Target, polyhydroxyalkanoic acid system protein: MAKISVERTHDLGKEAARAKADQLAQKLSDSYGLKPQWVGDTLEFKGSGVEGAVEVGEDLIRVDVKLGLLMSAMSGMIKTEIEKALDKALA

Starting antibody Fv: VH: EVKLVESGGGLVQPGGSLRLACATSGFTESDYIDSWVRQPPGKALEWLGFIGSEEDGNTTEYSASVKGRFTISRDNSQSSLYLQMNTLRAEDSATYYCARLVYHEYKPKDYWGQGTLVTVSA VL: DIVMTQSPSSLAVSAGEKVTMNCKSSQSLVLFLIGKNFLAWYQQKPGQSPKLLIYWASRRASGVPDRFTGSGSGTDFALTISSVQAEDLAVYYCKQSIPTITFGGGTKLEIK

The predicted pose of the binder on its target:
């Protein structure tokens, strides 16, 4: 089982950062059929061999993802896509 | 040259046990996934379970059809994968294959053995 | 559990004809974030072990002739053989591999 952790600093403030995470939540639902759910300031999601969380803070966003064994070989690709998505959202 | 060779098949009575072996050779990869797959005569392929590499902690997963009755294990000192089959039933009669999945540059490649026949009959 | 349904269960065609066989998954096979479909096609000739033909729904494995084409996305997939040859006599299986492994029931291809 592979684990991915990606962090980025930001200057959006928590409210704007949560709005960005809501946009991600909609994409996760629309594109992958996942059911994201807010638990406090953390957006949790799972399904199809993936478990993940997006923690939203005042100046930090942290994404953690756990992959099932059959997806572990793709962890490098998935990490790269997470980094791209965060960089785009925080630009 | 890479190879997988199954052995240990044969005739067994219902309720009995049998242990299949899969000898692996020629592989250089340290990150791989091994599976057992069976095929009853004239019927479809059925995946039974997989076991991850030693680096992945030898994690196993099983299909619902065999969970609790079959156990997959590995002995790296003998380059061997095993399938322990207990409480055998007539519907377990099949050719049993081992297969190894590896990735090269994220692209999957698998290798299959020739199969070993298991017949469960009174 | 994911159910994989193949159709037709069998077909017979003349050499040179085009055939299409279908595979449906009870759930989407799109891999999270990278958009790849974890659907593969296997060929099993009489008396032989299965051989990987197509991975990620549409990518041909090494050494597989151009006449084999995989297509589809999400839950609906197809394997097309553009000009069937005598050596294509086999049973064809689709396989999903997310999060576990499930084979379809197979499509038997016969050459008249």
């Amino acid at each position: 089982m592979a684990k991915i952790s990606v962090e980025r600093t930001h200057d959006l403030g928590k409210e704007a950062a949560r709005a960005k995470a809501d946009q991600l939540a909609q994409k996760l639902s629309d594109s992958y059929g996942l059911k994201p759910q807010w638990v406090g300031d953390t957006l949790e999601f799972k399904g199809s061999g993936v478990e993940g969380a997006v923690e939203v803070g005042e100046d930090l966003i942290r994404v953690d993802v756990k992959l099932g064994l059959l997806m572990s070989a793709m962890s490098g690709m998935i990490k790269t896509e997470i980094e791209k998505a965060l960089d785009k959202a925080l630009a | 040259e890479v190879k997988l060779v199954e052995s240990g098949g044969g005739l067994v009575q219902p309720g009995g046990s049998l242990r299949l072996a899969c000898a692996t050779s020629g592989f250089t990869e340290s990150d791989y996934i091994d599976s057992w797959v069976r095929q009853p005569p004239g019927k479809a392929l059925e995946w039974l379970g997989f076991i991850g590499s030693e680096e992945d902690g030898n994690t196993t997963e099983y299909s619902a059809s065999v969970k609790g009755r079959f156990t997959i294990s590995r002995d790296n000192s003998q380059s061997s994968l095993y399938l322990q089959m207990n409480t055998l039933r007539a519907e377990d009669s099949a050719t049993y294959y081992c297969a190894r999945l590896v990735y090269h540059e994220y692209k999957p490649k698998d290798y299959w053995g020739q199969g070993t026949l298991v017949t469960v009959s009174a | 559990d994911i159910v994989m349904t193949q159709s037709p269960s069998s077909l017979a065609v003349s050499a040179g004809e085009k055939v299409t066989m279908n595979c449906k998954s009870s759930q989407s096979l799109v891999l999270f974030l990278i958009g790849k479909n974890f659907l593969a096609w296997y060929q099993q000739k009489p008396g032989q072990s299965p051989k990987l033909l197509i991975y990620w729904a549409s990518r041909r494995a090494s050494g597989v002739p151009d006449r084999f084409t995989g297509s589809g996305s999400g839950t609906d997939f197809a394997l097309t053989i553009s000009s069937v040859q005598a050596e294509d006599l086999a049973v064809y299986y689709c396989k999903q591999s997310i999060p576990t492994i499930t084979f379809g029931g197979g499509t038997k291809l016969e050459i008249k």

The site was largely hydrophobic, comprising a helical stretch from L69 to I82 and an adjoining patch around L28, Y32, L34, F45 and V50. Binder residues are marked VH or VL, and unmarked residues belong to the target. Numbering is sequential along each chain. All complexes were modeled, and the outcomes drawn from them were predictions rather than measurements.

## Candidate 1: VH Y103M

VH Y103 in CDR-H3 rested against A73 and M74. With methionine there, predicted affinity was lower, and the starting design remained the baseline. Methionine kept only M74, and nearby contacts thinned, suggesting that the ring also supported its neighbors.

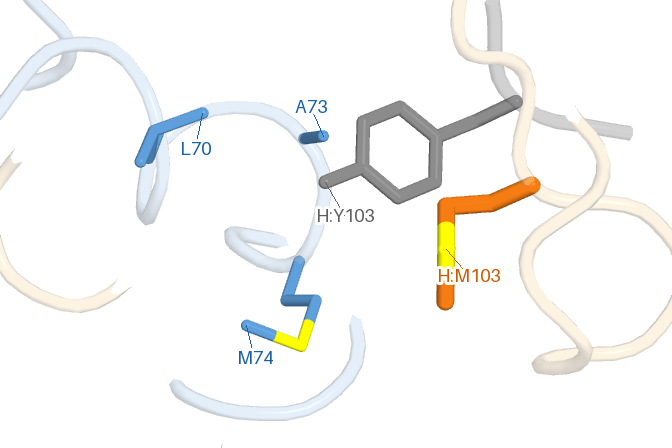
VH Y103M beside L70, A73 and M74, with the old side chain gray, the new one orange and target residues blue. Here and below, any dashes link polar atoms that lie close in one sampled model; the text goes by what most predictions agree on, which may be fewer bonds.

## Candidate 2: VL F32Y and G35P

In CDR-L1, VL F32 contacted L28, Y32, L34, F45, V50, V65 and I78, while VL G35 had no stable partner. The pair was predicted to impair binding. The tyrosine reached only K27 and Y32, with a backbone hydrogen bond to the latter. Its hydroxyl may have resisted burial, although proline could also have distorted the loop.

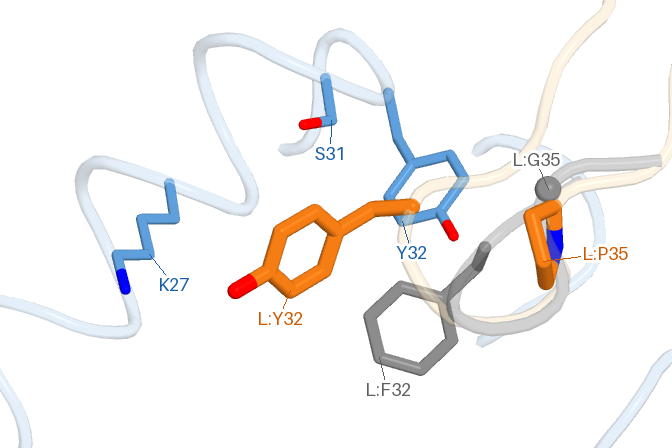
VL F32Y and G35P near target K27, S31 and Y32, with the old binder overlaid on the new pose.

## Candidate 3: VL F32P

Proline replaced the same phenylalanine in the patch around F45. Predicted affinity fell. Proline retained only Y32 and L34, and VL L33 lost its backbone hydrogen bond to Y32. The small ring probably could not fill the space.

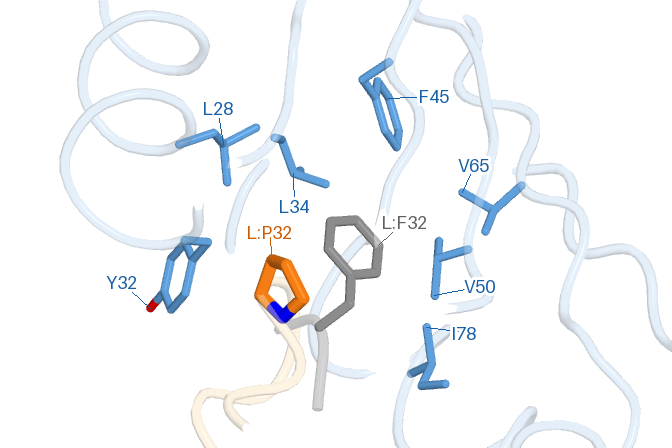
VL F32P among target L28, Y32, L34, F45 and V50.

## Candidate 4: VL L31F

VL L31 in CDR-L1 lay against M71 and M74. Phenylalanine was predicted to improve binding and entered the baseline. It contacted S48, V50, M71 and I78. This broader coverage apparently outweighed losses nearby, including the VL L33 hydrogen bond.

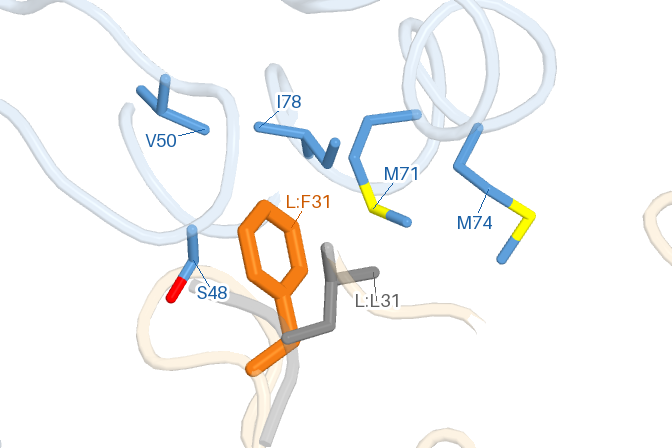
VL L31F with target S48, V50, M71, M74 and I78.

## Candidate 5: VH D56L and VL I34L

VH D56 in CDR-H2 touched L69 and hydrogen-bonded to the M1 backbone; VL I34 in CDR-L1 met M77, I78 and E81. Predicted affinity was higher, and both mutations were carried forward. VH L56 kept L69, added S72 and bonded to M1 backbone to backbone. VL L34 contacted M74, M77 and I78. Either leucine could have improved the nonpolar fit.

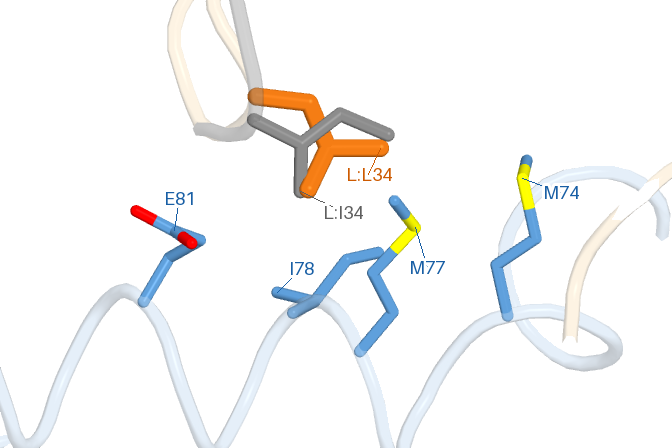
VL I34L beside target M74, M77, I78 and E81.

## Candidate 6: VL F38M

VL F38 in CDR-L1 sat against M71 and M74. Methionine raised predicted affinity and joined the baseline. It retained only M74, so the contacts did not explain the gain. A flexible chain may have fitted more easily than a rigid ring.

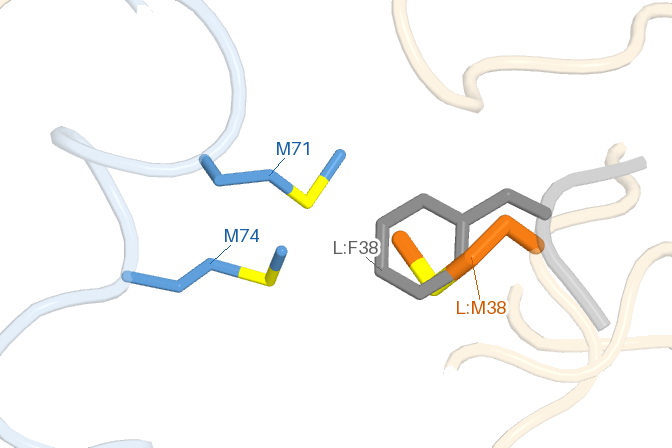
VL F38M with target M71 and M74.

## Candidate 7: VL L33T

VL L33 in CDR-L1 contacted V50 and I78. Threonine was predicted to impair binding. It merely grazed Y32, I78, E81 and I82, and was probably too short and polar for this hydrophobic surface.

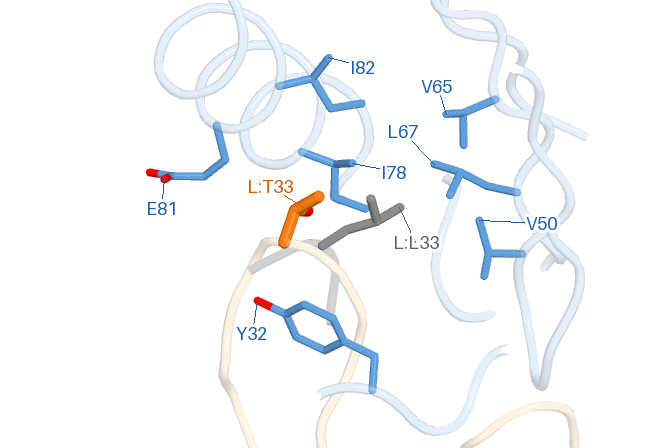
VL L33T among target Y32, V50, I78, E81 and I82.

## Candidate 8: VH D31I

VH D31 in CDR-H1 had no lasting target contact. Isoleucine left predicted affinity about the same and was not kept. It only brushed A73, apparently too peripheral for added hydrophobicity to matter.

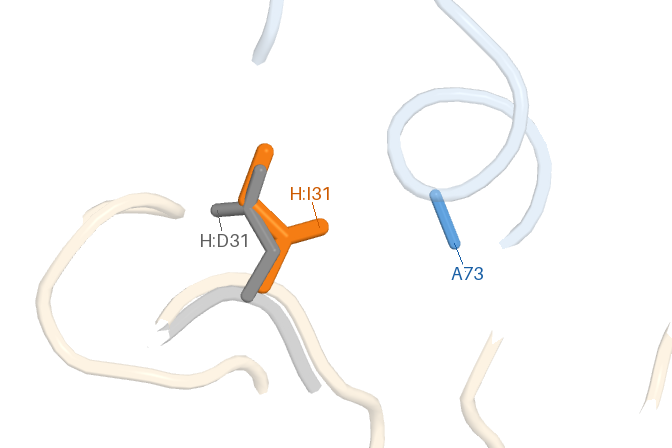
VH D31I near target A73.

## Candidate 9: VL K36R

VL K36 in CDR-L1 made marginal contact with M77. Predicted binding was essentially unchanged with arginine, and the baseline stood. The new side chain preserved both the positive charge and the glancing contact.

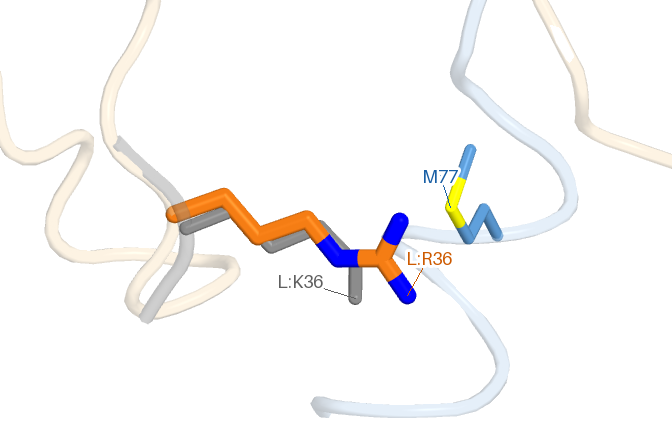
VL K36R near target M77.

## Candidate 10: VH L56D

This reversion removed the leucine that contacted M1, L69 and S72. Predicted affinity held roughly level, so leucine stayed. Aspartate only skimmed those residues, implying that they contributed little here and that VL I34L probably supplied the gain in candidate 5.

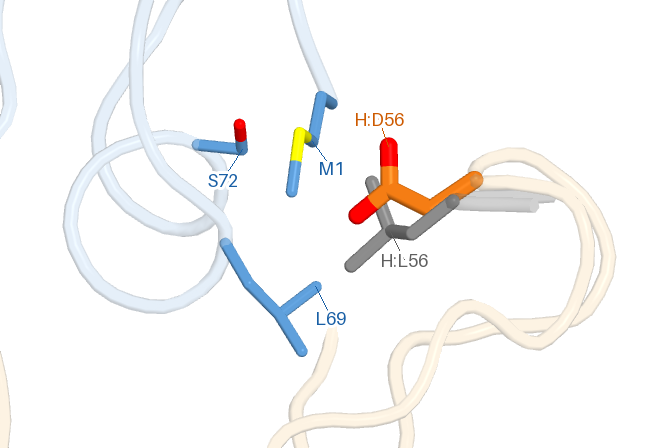
VH L56D beside target M1, L69 and S72.

## Candidate 11: VL I98L and T100G

In CDR-L3, VL I98 touched S48 and M71, and VL T100 grazed L70. Together the mutations lowered predicted affinity. Leucine kept S48 but lost M71, while glycine still grazed L70. Altered branching or a looser loop could have been responsible; the two were not separated.

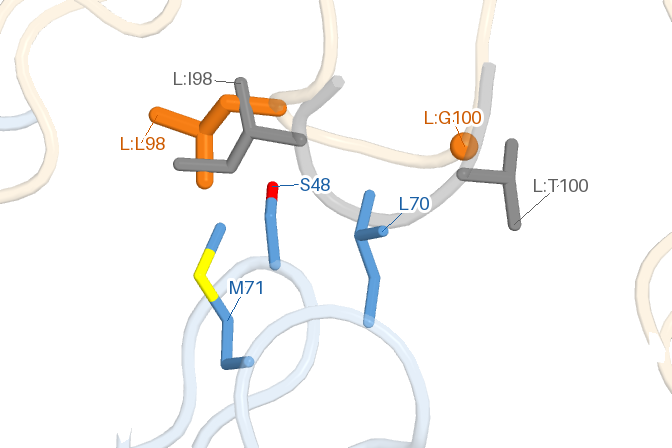
VL I98L and T100G with target S48, L70 and M71.

## Candidate 12: VH I33L and E105D

VH I33 in CDR-H1 contacted L69, L70 and A73; VH E105 in CDR-H3 had no persistent partner. The pair made no clear difference to predicted binding and was set aside. Leucine held L69 and L70, probably the contacts that mattered, and aspartate remained unengaged.

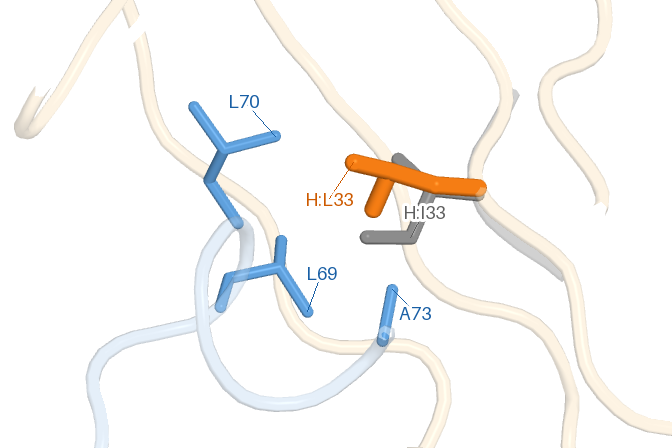
VH I33L beside target L69, L70 and A73.

## Candidate 13: VH T59M and Y106H

VH T59 in CDR-H2 lightly touched M1 and L69, and VH Y106 in CDR-H3 leaned on M77. Predicted affinity was similar, leaving the baseline in place. Methionine packed more fully against M1 and L69, and histidine kept M77. Both mutations may have been neutral, or their effects may have canceled.

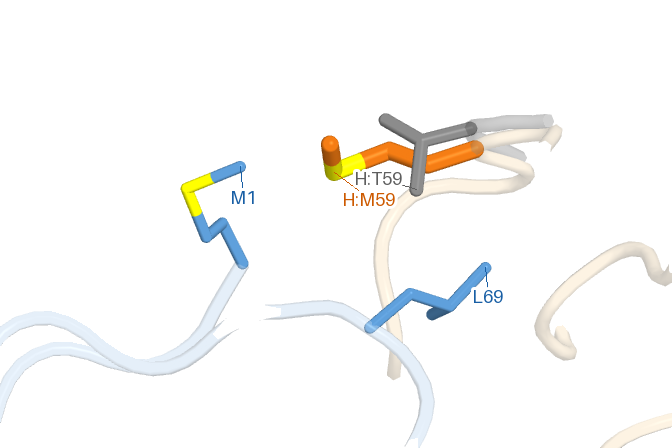
VH T59M near target M1 and L69.

## Candidate 14: VL P99G

VL P99 in CDR-L3 rested on S48. The mutation was predicted to impair binding. Glycine only brushed L70, and VL F31 also lost S48. Proline's rigidity had probably helped hold the loop against the target.

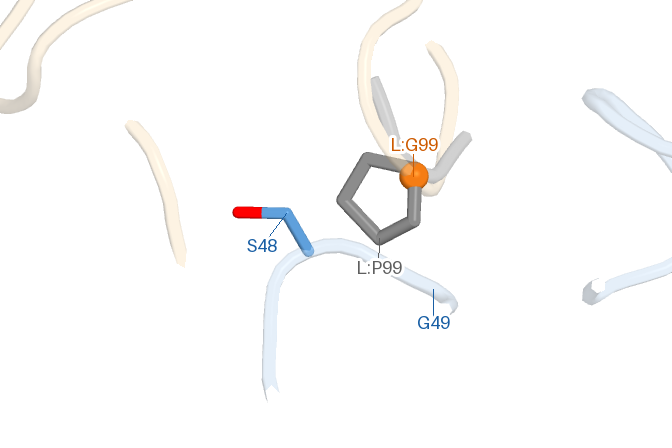
VL P99G beside target S48 and G49.

## Candidate 15: VL I101R

VL I101 in CDR-L3 had only faint contact with L70 in the baseline. Arginine gave lower predicted affinity, despite fuller contact with L70. The likely cost was placing a charge against a nonpolar side chain.

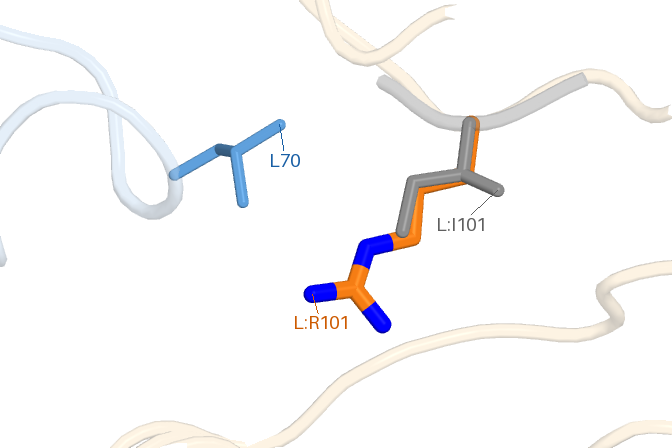
VL I101R near target L70.

## Candidate 16: VH F50Y and VL F31Y

VH F50 in CDR-H2 covered L69 and L70, and VL F31 met S48, V50, M71 and I78. Predicted affinity was far lower. VH Y50 kept its partners, whereas VL Y31 lost S48 and V50. This suggested a poorly accommodated hydroxyl at VL 31, although neither mutation was tested alone.

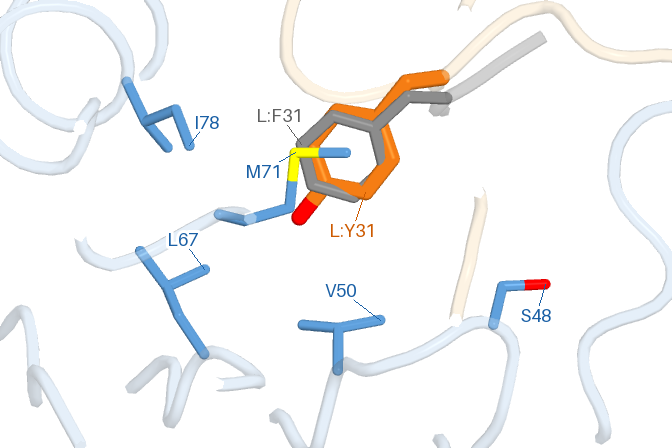
VL F31Y among target S48, V50, L67, M71 and I78.

## Final design

The best design carried VH D56L with VL L31F, I34L and F38M. Its predicted affinity was far higher than that of the starting Fv, and its interface was modeled with confidence.

Final sequences: VH: EVKLVESGGGLVQPGGSLRLACATSGFTESDYIDSWVRQPPGKALEWLGFIGSEELGNTTEYSASVKGRFTISRDNSQSSLYLQMNTLRAEDSATYYCARLVYHEYKPKDYWGQGTLVTVSA VL: DIVMTQSPSSLAVSAGEKVTMNCKSSQSLVFFLLGKNMLAWYQQKPGQSPKLLIYWASRRASGVPDRFTGSGSGTDFALTISSVQAEDLAVYYCKQSIPTITFGGGTKLEIK

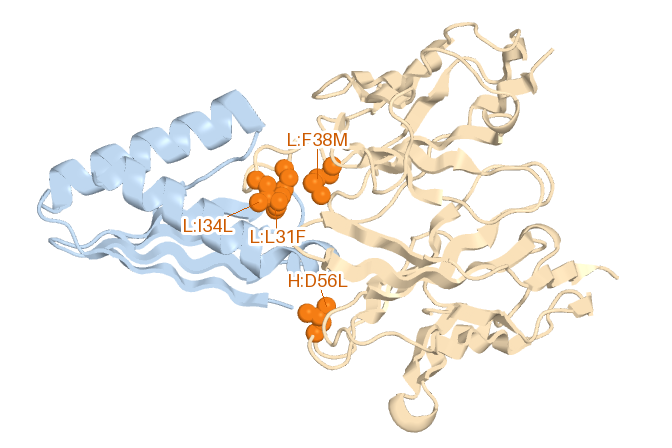
The final complex, with the target pale blue, the binder pale orange and the side chains that differ from the start as orange spheres.

## What the predictions favored

The predictions favored a hydrophobic CDR-L1 at the heart of the interface. Phenylalanines at VL 31 and 32 covered the surface from M71 across V50 to F45 and L28. Leucines at VL 33 and 34 lay against I78, and methionine at VL 38 met M74. In CDR-L3, the preferred loop kept VL I98 and VL P99 against S48. The heavy chain contributed an aromatic VH Y103 over A73 and M74, with nonpolar side chains at VH 33 and 50 covering L69 and L70.

Substitutions at VH 31, VH 56 and VL 36 made little predicted difference. The models disfavored replacing the aromatic ring at VL 32 or VH 103, a short polar residue at VL 33, glycine at VL 99 and a positive charge at VL 101. Tyrosine at VL 31 or 32 also looked unfavorable, though that evidence came only from paired mutations.